A nanobody against a c-type cytochrome from Azoarcus taiwanensis

Let us begin with a methionine. It sits in a helix of our target, a c-type cytochrome from Azoarcus taiwanensis, offering a flexible, nonpolar side chain near two prolines and several charged residues. The binder is a nanobody. Every structure here is a model, and computation, not experiment, decides whether a change helps binding, hurts it or leaves it alone.

The target sequence: MIAVGLSLPAAQAAEWLPTVFTFGASSAVAADIAKGEELAPRCVACHGAGGNSTIPKYPRLCGQHEEYLLKSMLAFRDGQRDDPEMAPQVMIYEDEDLAGLAAYFAAQKCE

The starting nanobody: QVQLQESGGGLVQAGGSLRLSCAASGNRRDLRVLGWYRQAPGKEREFVAAITDRGDTNYADSVKGRFTISRDNAKNTVYLQMNSLKPEDTAVYYCASGNRKYWGQGTQVTVSS

Co-folded model of the target and the binder:
Amino acid sequence: MIAVGLSLPAAQAAEWLPTVFTFGASSAVAADIAKGEELAPRCVACHGAGGNSTIPKYPRLCGQHEEYLLKSMLAFRDGQRDDPEMAPQVMIYEDEDLAGLAAYFAAQKCE
Amino acid sequence: QVQLQESGGGLVQAGGSLRLSCAASGNRRDLRVLGWYRQAPGKEREFVAAITDRGDTNYADSVKGRFTISRDNAKNTVYLQMNSLKPEDTAVYYCASGNRKYWGQGTQVTVSS
């Protein structure tokens, strides 16, 4: 549902993406947080240990909603969300890897 | 709908080179990230390399320094230059979209010792 000469409502954070029909993210991939922890060191240079970024242009990931983290990484990987720094970082990962990373960072405390 | 077609596979001696091509057509958004995967008999399919339409790349550790992915956006074609080939590179090589939703039919690469 789009719309709008209007600002999009906050609720459409779930529906805001015009590509409504790319909902593969609801597939039954079980998150393996230990796999996410194993893969997480590759993210630290930009996002900080545990996702506690101190570099302003790199968002903090600690404690972020797991569903949002996964959706965002999938969007970077498949080219729906374009960024020359994030896309190469995630293009090597399978759905299971990204699910684990999302679960890992969502469980982190921001310090 | 996205269509991907690989070519360039074949038999080559260890130490040799091959260049694979992937002709792509379809929705531009689904073609912004394209990559190569491979599957050897009895093994899981594995990532080899990928490239964005801006030219950003990443590689599996096992092929870094030997393989180069490149892309011609005017032709919608992605290439994999494979140098210093080893018998363990023997596999069916697949071209695929970044979301792993669309796959080519595969092209066989066999590296003999």

Numbering runs sequentially along each chain, without an antibody scheme. Our methionine is target M91, and the nanobody initially meets it with framework F47 and with A50 and T52 of CDR2. CDR2 also reaches target D82, P84 and P88, CDR1 lies along target D78 to Q80, and CDR3 spans target R77 and E94. All mutations are in the nanobody. Each variant is built on, and compared with, the best design so far, which we call the reference.

1. V33T, in CDR1, is predicted to be tolerated. Valine rests against target D78; threonine, similar in shape, does too, and adds a hydrogen bond to the backbone of target R77. Meanwhile, the salt bridge with target D82 passes from nanobody R54 to R32. The new bond brings no clear gain, so we keep valine.

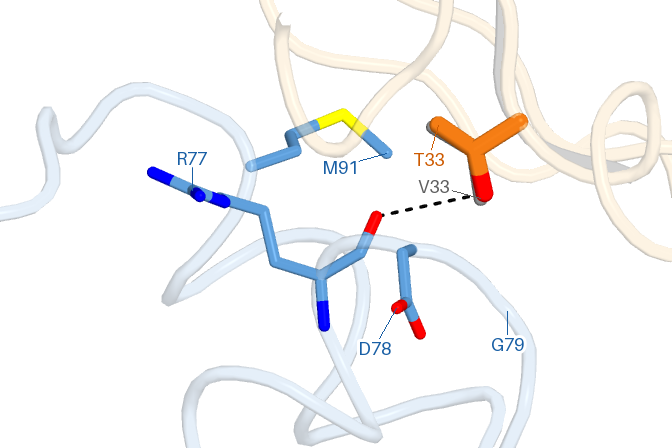
V33T near target R77, D78, G79 and M91, with the old side chain gray, the new one orange and target residues blue. These views use one predicted model apiece and draw its polar contacts as dashes; the discussion ignores those that don't recur across predictions.

2. N58L, in CDR2, is predicted to be severely damaging. Asparagine donates a hydrogen bond to the backbone of target P88 and leans on target I92. With leucine, the complex cannot be modelled reliably. Perhaps a bulky, branched hydrocarbon fits poorly here. The reference stands.

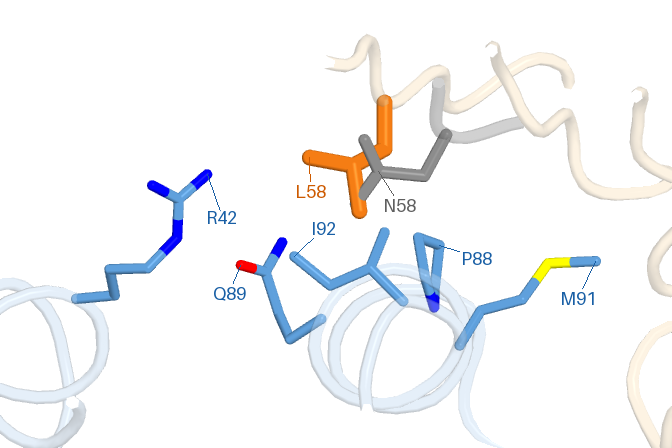
N58L beside target P88, M91 and I92.

3. Together, D56E in CDR2 and G98Q in CDR3 are predicted to diminish binding. Aspartate lies against target P84 and P88, whereas glutamate only grazes P84. Glycine's backbone bonds to target R77; glutamine instead reaches the target's F76 backbone and M91. The nanobody shifts, and CDR1 loses contacts with target D78 and G79. We cannot divide the blame, and keep neither mutation.

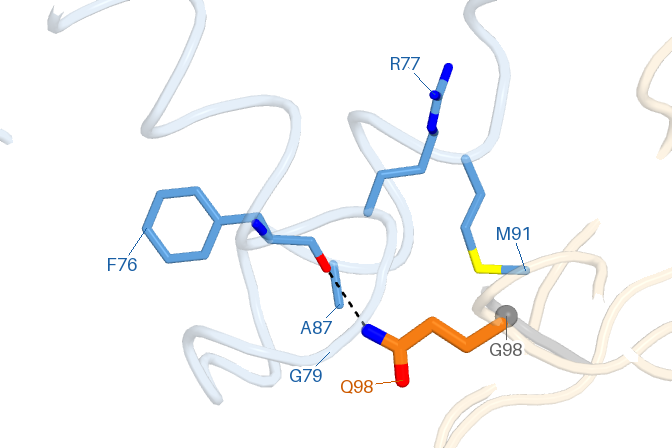
G98Q near target F76, R77 and M91, with the old binder laid onto the new pose.

4. N58M is predicted to be neutral. The hydrogen bond to target P88 goes, and methionine settles against target M91 and I92. Its flexible, unbranched chain may adapt where leucine cannot. That hydrogen bond appears replaceable, but the reference does not change.

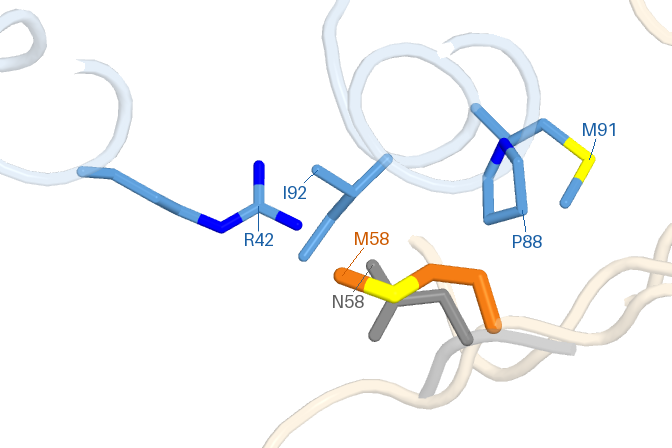
N58M with target P88, M91 and I92.

5. A variant combining I51L in CDR2 and R100T in CDR3 is predicted to bind far more weakly. I51 only brushes target M91. R100, however, bonds to the backbone of target M91 and Y93, pairs with target E94, and lies against target R77 despite their like charges. No dependable pose emerges, and both mutations are dropped. Losing arginine is the likelier cause, since threonine lacks its reach and charge.

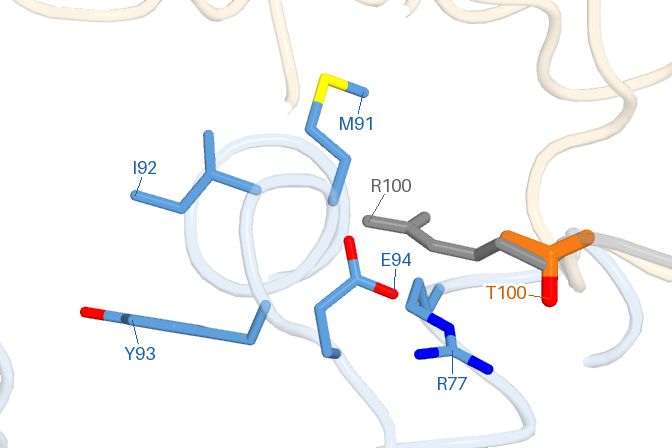
R100T near target R77, M91, Y93 and E94, with the variant laid onto the earlier design's pose.

6. Pairing V33P with G98H is predicted to be highly deleterious. In the reference, these positions meet target D78 and R77, respectively; the variant finds no convincing placement. Proline constrains the backbone, and histidine adds a ring where there was no side chain, so either could be responsible. We retain neither.

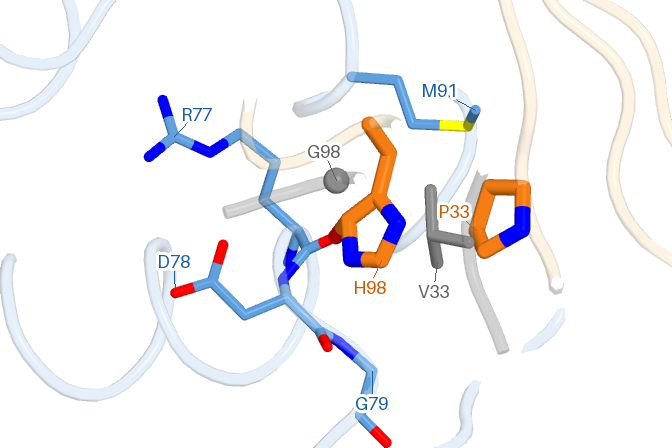
V33P and G98H around target R77, D78, G79 and M91.

7. R29Y in CDR1, together with R100N, is predicted to diminish binding sharply. R29 hydrogen-bonds to target Q80, and R100 holds the network around target E94. The variant's pose is too uncertain to read. Asparagine is short and uncharged, which again casts suspicion on position 100, though tyrosine may contribute. Both arginines stay.

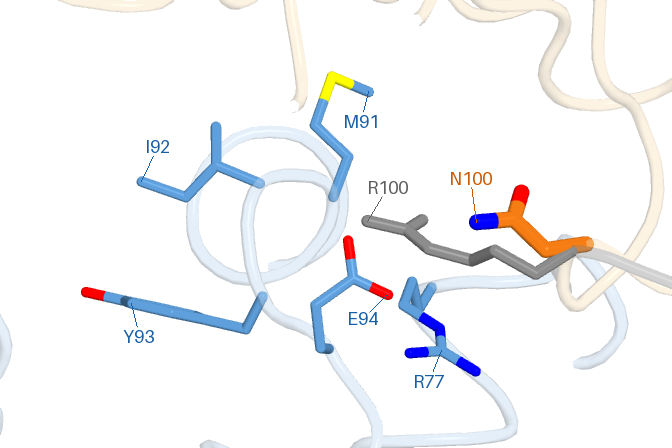
R100N near target R77, M91, Y93 and E94, with the variant laid onto the earlier design's pose.

8. For R29H, binding is predicted to be essentially unchanged. Arginine's hydrogen bond to target Q80 gives way to one made through the histidine's backbone. This contact seems not to need a long, charged side chain. With nothing gained, we keep the reference.

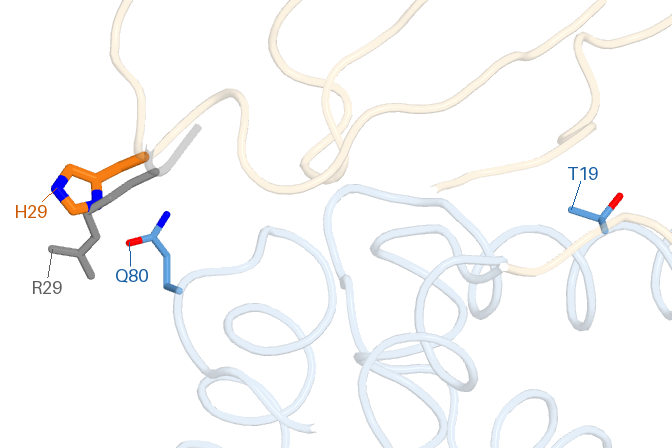
R29H beside target T19 and Q80.

9. Two CDR2 mutations, T57K and N58I, are predicted to be very damaging in combination. Threonine skims target P88 and M91, while lysine makes no lasting contact. Isoleucine meets target M91 and I92, as methionine did, and likewise gives up the bond to P88. These contacts do not explain so large a loss; branching at 58 or the new charge might. Neither goes forward.

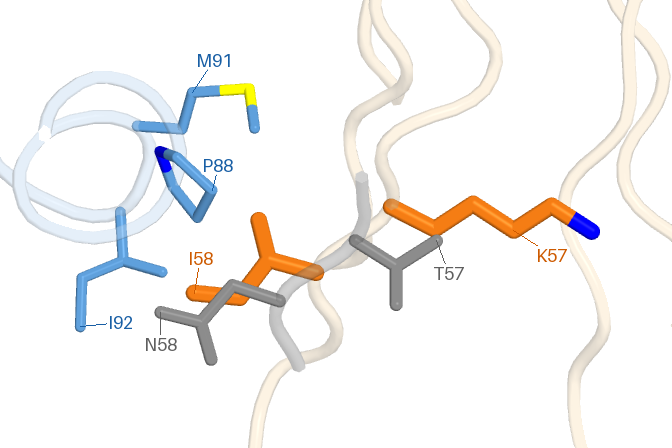
T57K and N58I with target P88, M91 and I92.

10. G98E is predicted to be strongly deleterious. Glycine bonds to target R77 through its backbone, and with glutamate there is no trustworthy pose. We might expect an acid to suit that arginine, but target D78 is next door. Considering the glutamine and histidine variants too, this position may need glycine's small size or flexibility. Glycine stays.

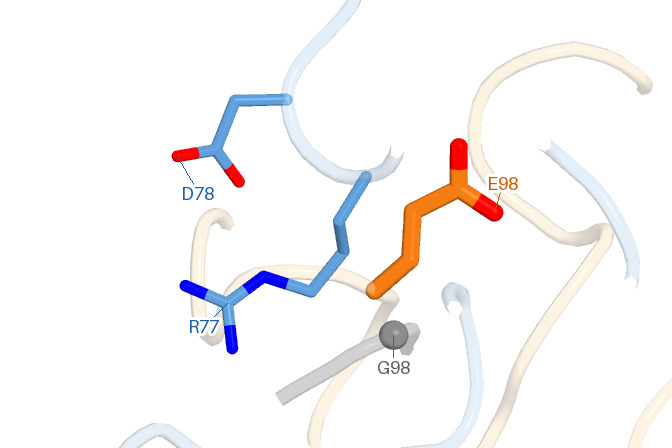
G98E next to target R77 and D78.

11. R54S, in CDR2, is predicted to be tolerated. Arginine forms a salt bridge with target D82 and rests on target P84; serine hardly reaches D82. An exposed ion pair can be worth little, because water solvates both partners well, and that may apply here. The reference remains.

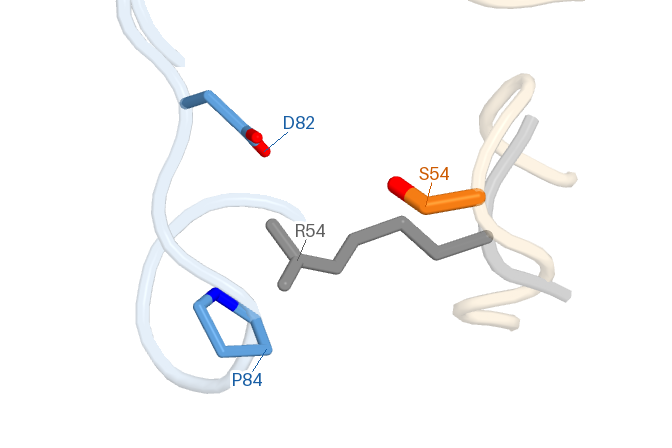
R54S facing target D82 and P84.

12. With R29L, the predicted effect is neutral. Like histidine, leucine bonds to target Q80 through its backbone, which asks little of the side chain. Three quite different residues now perform alike here, and we carry on with arginine.

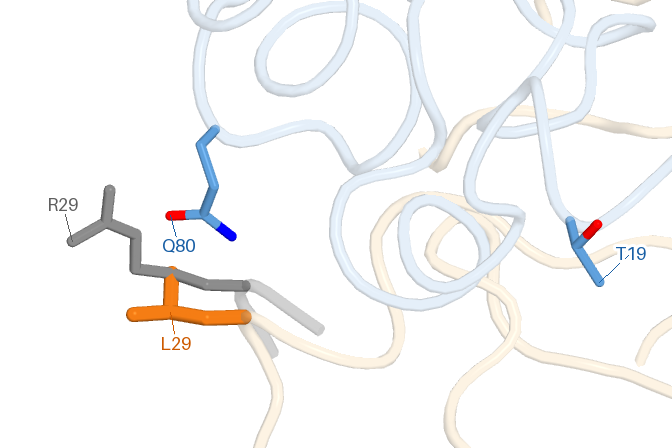
R29L near target T19 and Q80.

13. D53T and D56I, both in CDR2, are together predicted to boost binding. Position 53 has no persistent target contact before or after. Isoleucine at 56 covers target P84 and P88, as aspartate did, but hydrocarbon plausibly suits proline rings better than a carboxylate that prefers water. Removing two negative charges may also help near target D82. Nanobody R54 gains packing against D82, while N58 leaves target I92. We cannot credit either mutation alone, and both enter the new reference.

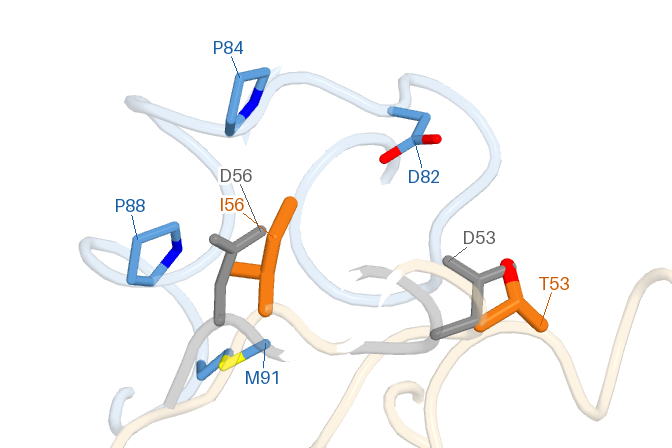
D53T and D56I with target D82, P84, P88 and M91.

14. N99I, in CDR3, is predicted to diminish binding greatly. Asparagine now makes only glancing contact with target R77 and D78, yet isoleucine leaves us without a credible pose. So little contact cannot account for this; asparagine may instead support the loop's shape. We keep it.

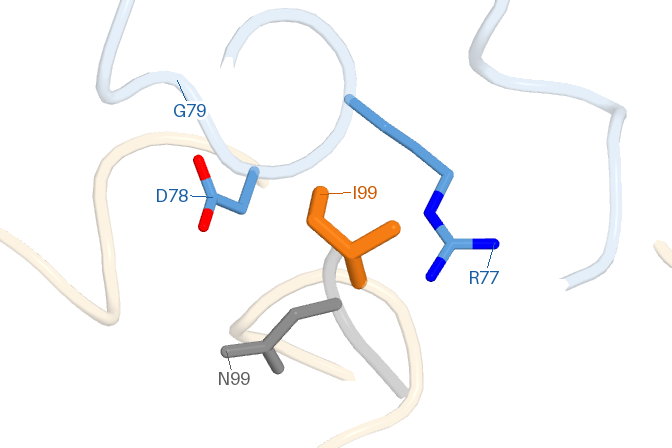
N99I near target R77, D78 and G79, with the variant laid onto the earlier design's pose.

15. Combining R54Y and I56K is predicted to be severely damaging. The mutations remove the arginine paired with target D82 and the isoleucine over target P84 and P88, and the placement becomes unreliable. Since serine was tolerated at 54, a charge against the prolines is a reasonable suspect, but so is tyrosine's bulk. Both are discarded.

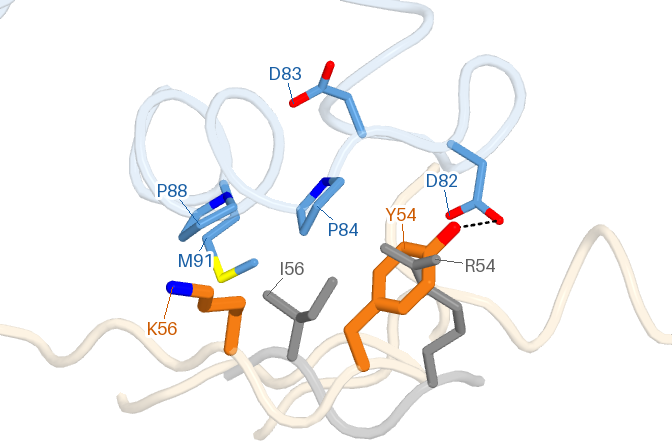
R54Y and I56K around target D82, P84 and P88.

16. The N99Q variant is predicted to bind much more weakly. Where asparagine hardly touches the target, glutamine bonds to the F76 backbone and presses against target R77, G79, A87 and M91. But the pose moves, costing nanobody R32 and V33 their packing on target G79 and D78. More contacts at one residue need not improve the whole interface. Asparagine stays, again perhaps for the loop's shape.

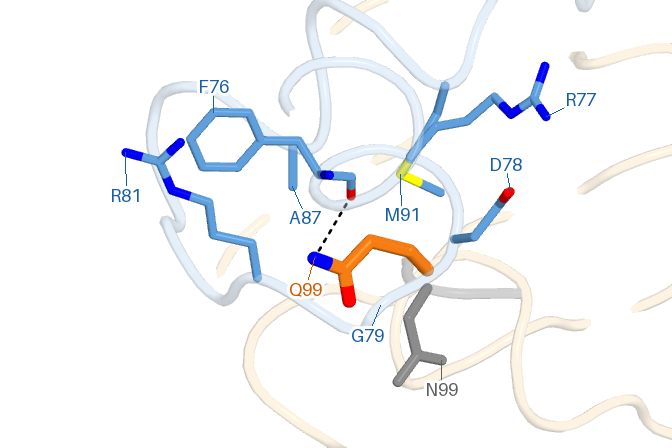
N99Q among target F76, R77, G79, A87 and M91, with the old binder laid onto the new pose.

17. N58A is predicted to be advantageous. Asparagine bonds to the backbone of target P88 and touches both P88 and M91; alanine keeps the packing without the bond. A methyl group may fit this nonpolar patch without crowding it or burying an amide. That would agree with flexible methionine being tolerated and the leucine and isoleucine variants faring badly. This becomes the reference.

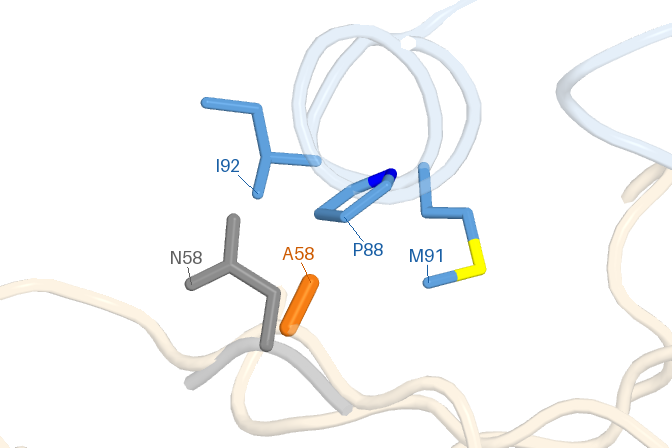
N58A against target P88, M91 and I92.

18. R100W is predicted to be highly deleterious. Arginine's links to target R77, M91, Y93 and E94 disappear, and the nanobody adopts a different pose, with tryptophan bonding to the target's P88 backbone and touching I92. This time position 100 changes alone, supporting our suspicion that its reach and charge matter. Arginine is retained.

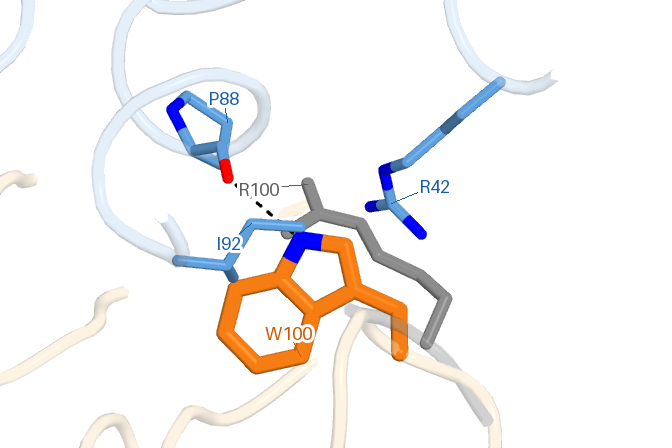
R100W with target R42, P88 and I92, the old binder laid onto the new pose.

19. T52E, in CDR2, is predicted to diminish binding. Threonine sits against target M91, which glutamate scarcely touches. Nanobody R29 gains hydrogen bonds to target Q80, but they do not compensate. A carboxylate is probably a poor neighbor for methionine, and we keep threonine.

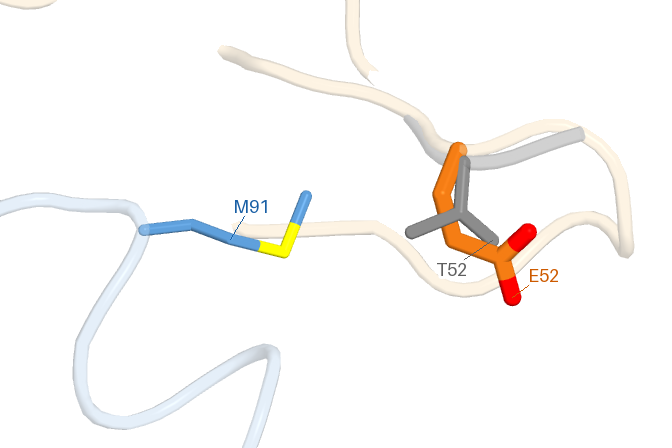
T52E beside target M91.

The best design overall is variant 17, carrying D53T, D56I and N58A. Its interface is modelled with confidence, and it is predicted to bind far more tightly than the starting nanobody.

The final sequence: QVQLQESGGGLVQAGGSLRLSCAASGNRRDLRVLGWYRQAPGKEREFVAAITTRGITAYADSVKGRFTISRDNAKNTVYLQMNSLKPEDTAVYYCASGNRKYWGQGTQVTVSS

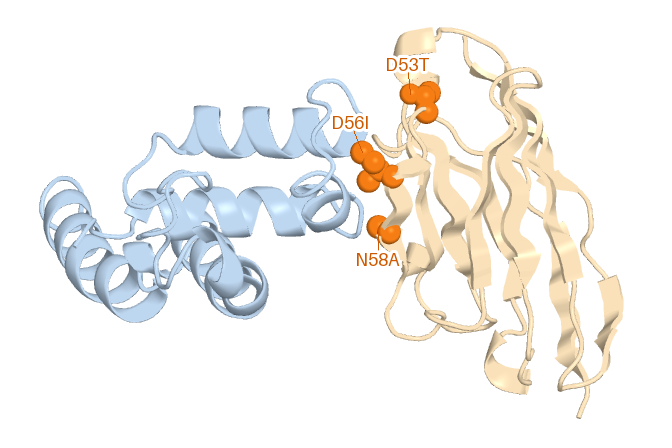
The final complex, with the target pale blue, the nanobody pale orange and side chains that differ from the start as orange spheres.

So what does this target want? The predictions favor a close, uncharged cover for target M91, supplied by nanobody V33, F47, A50, T52 and A58, with alanine the best residue tried at 58. Over target P84 and P88 they favor isoleucine at 56, a gain seen only alongside threonine at 53. In CDR3, they favor glycine at 98, asparagine at 99, and arginine at 100 to reach target E94 and the neighboring backbone.

The edges look more forgiving: position 29 accepts histidine or leucine, and 54 can give up its salt bridge. Framework D61 pairs with target R42 in the final model, though its contribution is untested. The predictions argue against bulky branched residues at 58, an acid at 52, probably charges at 56, and disturbing positions 98 to 100.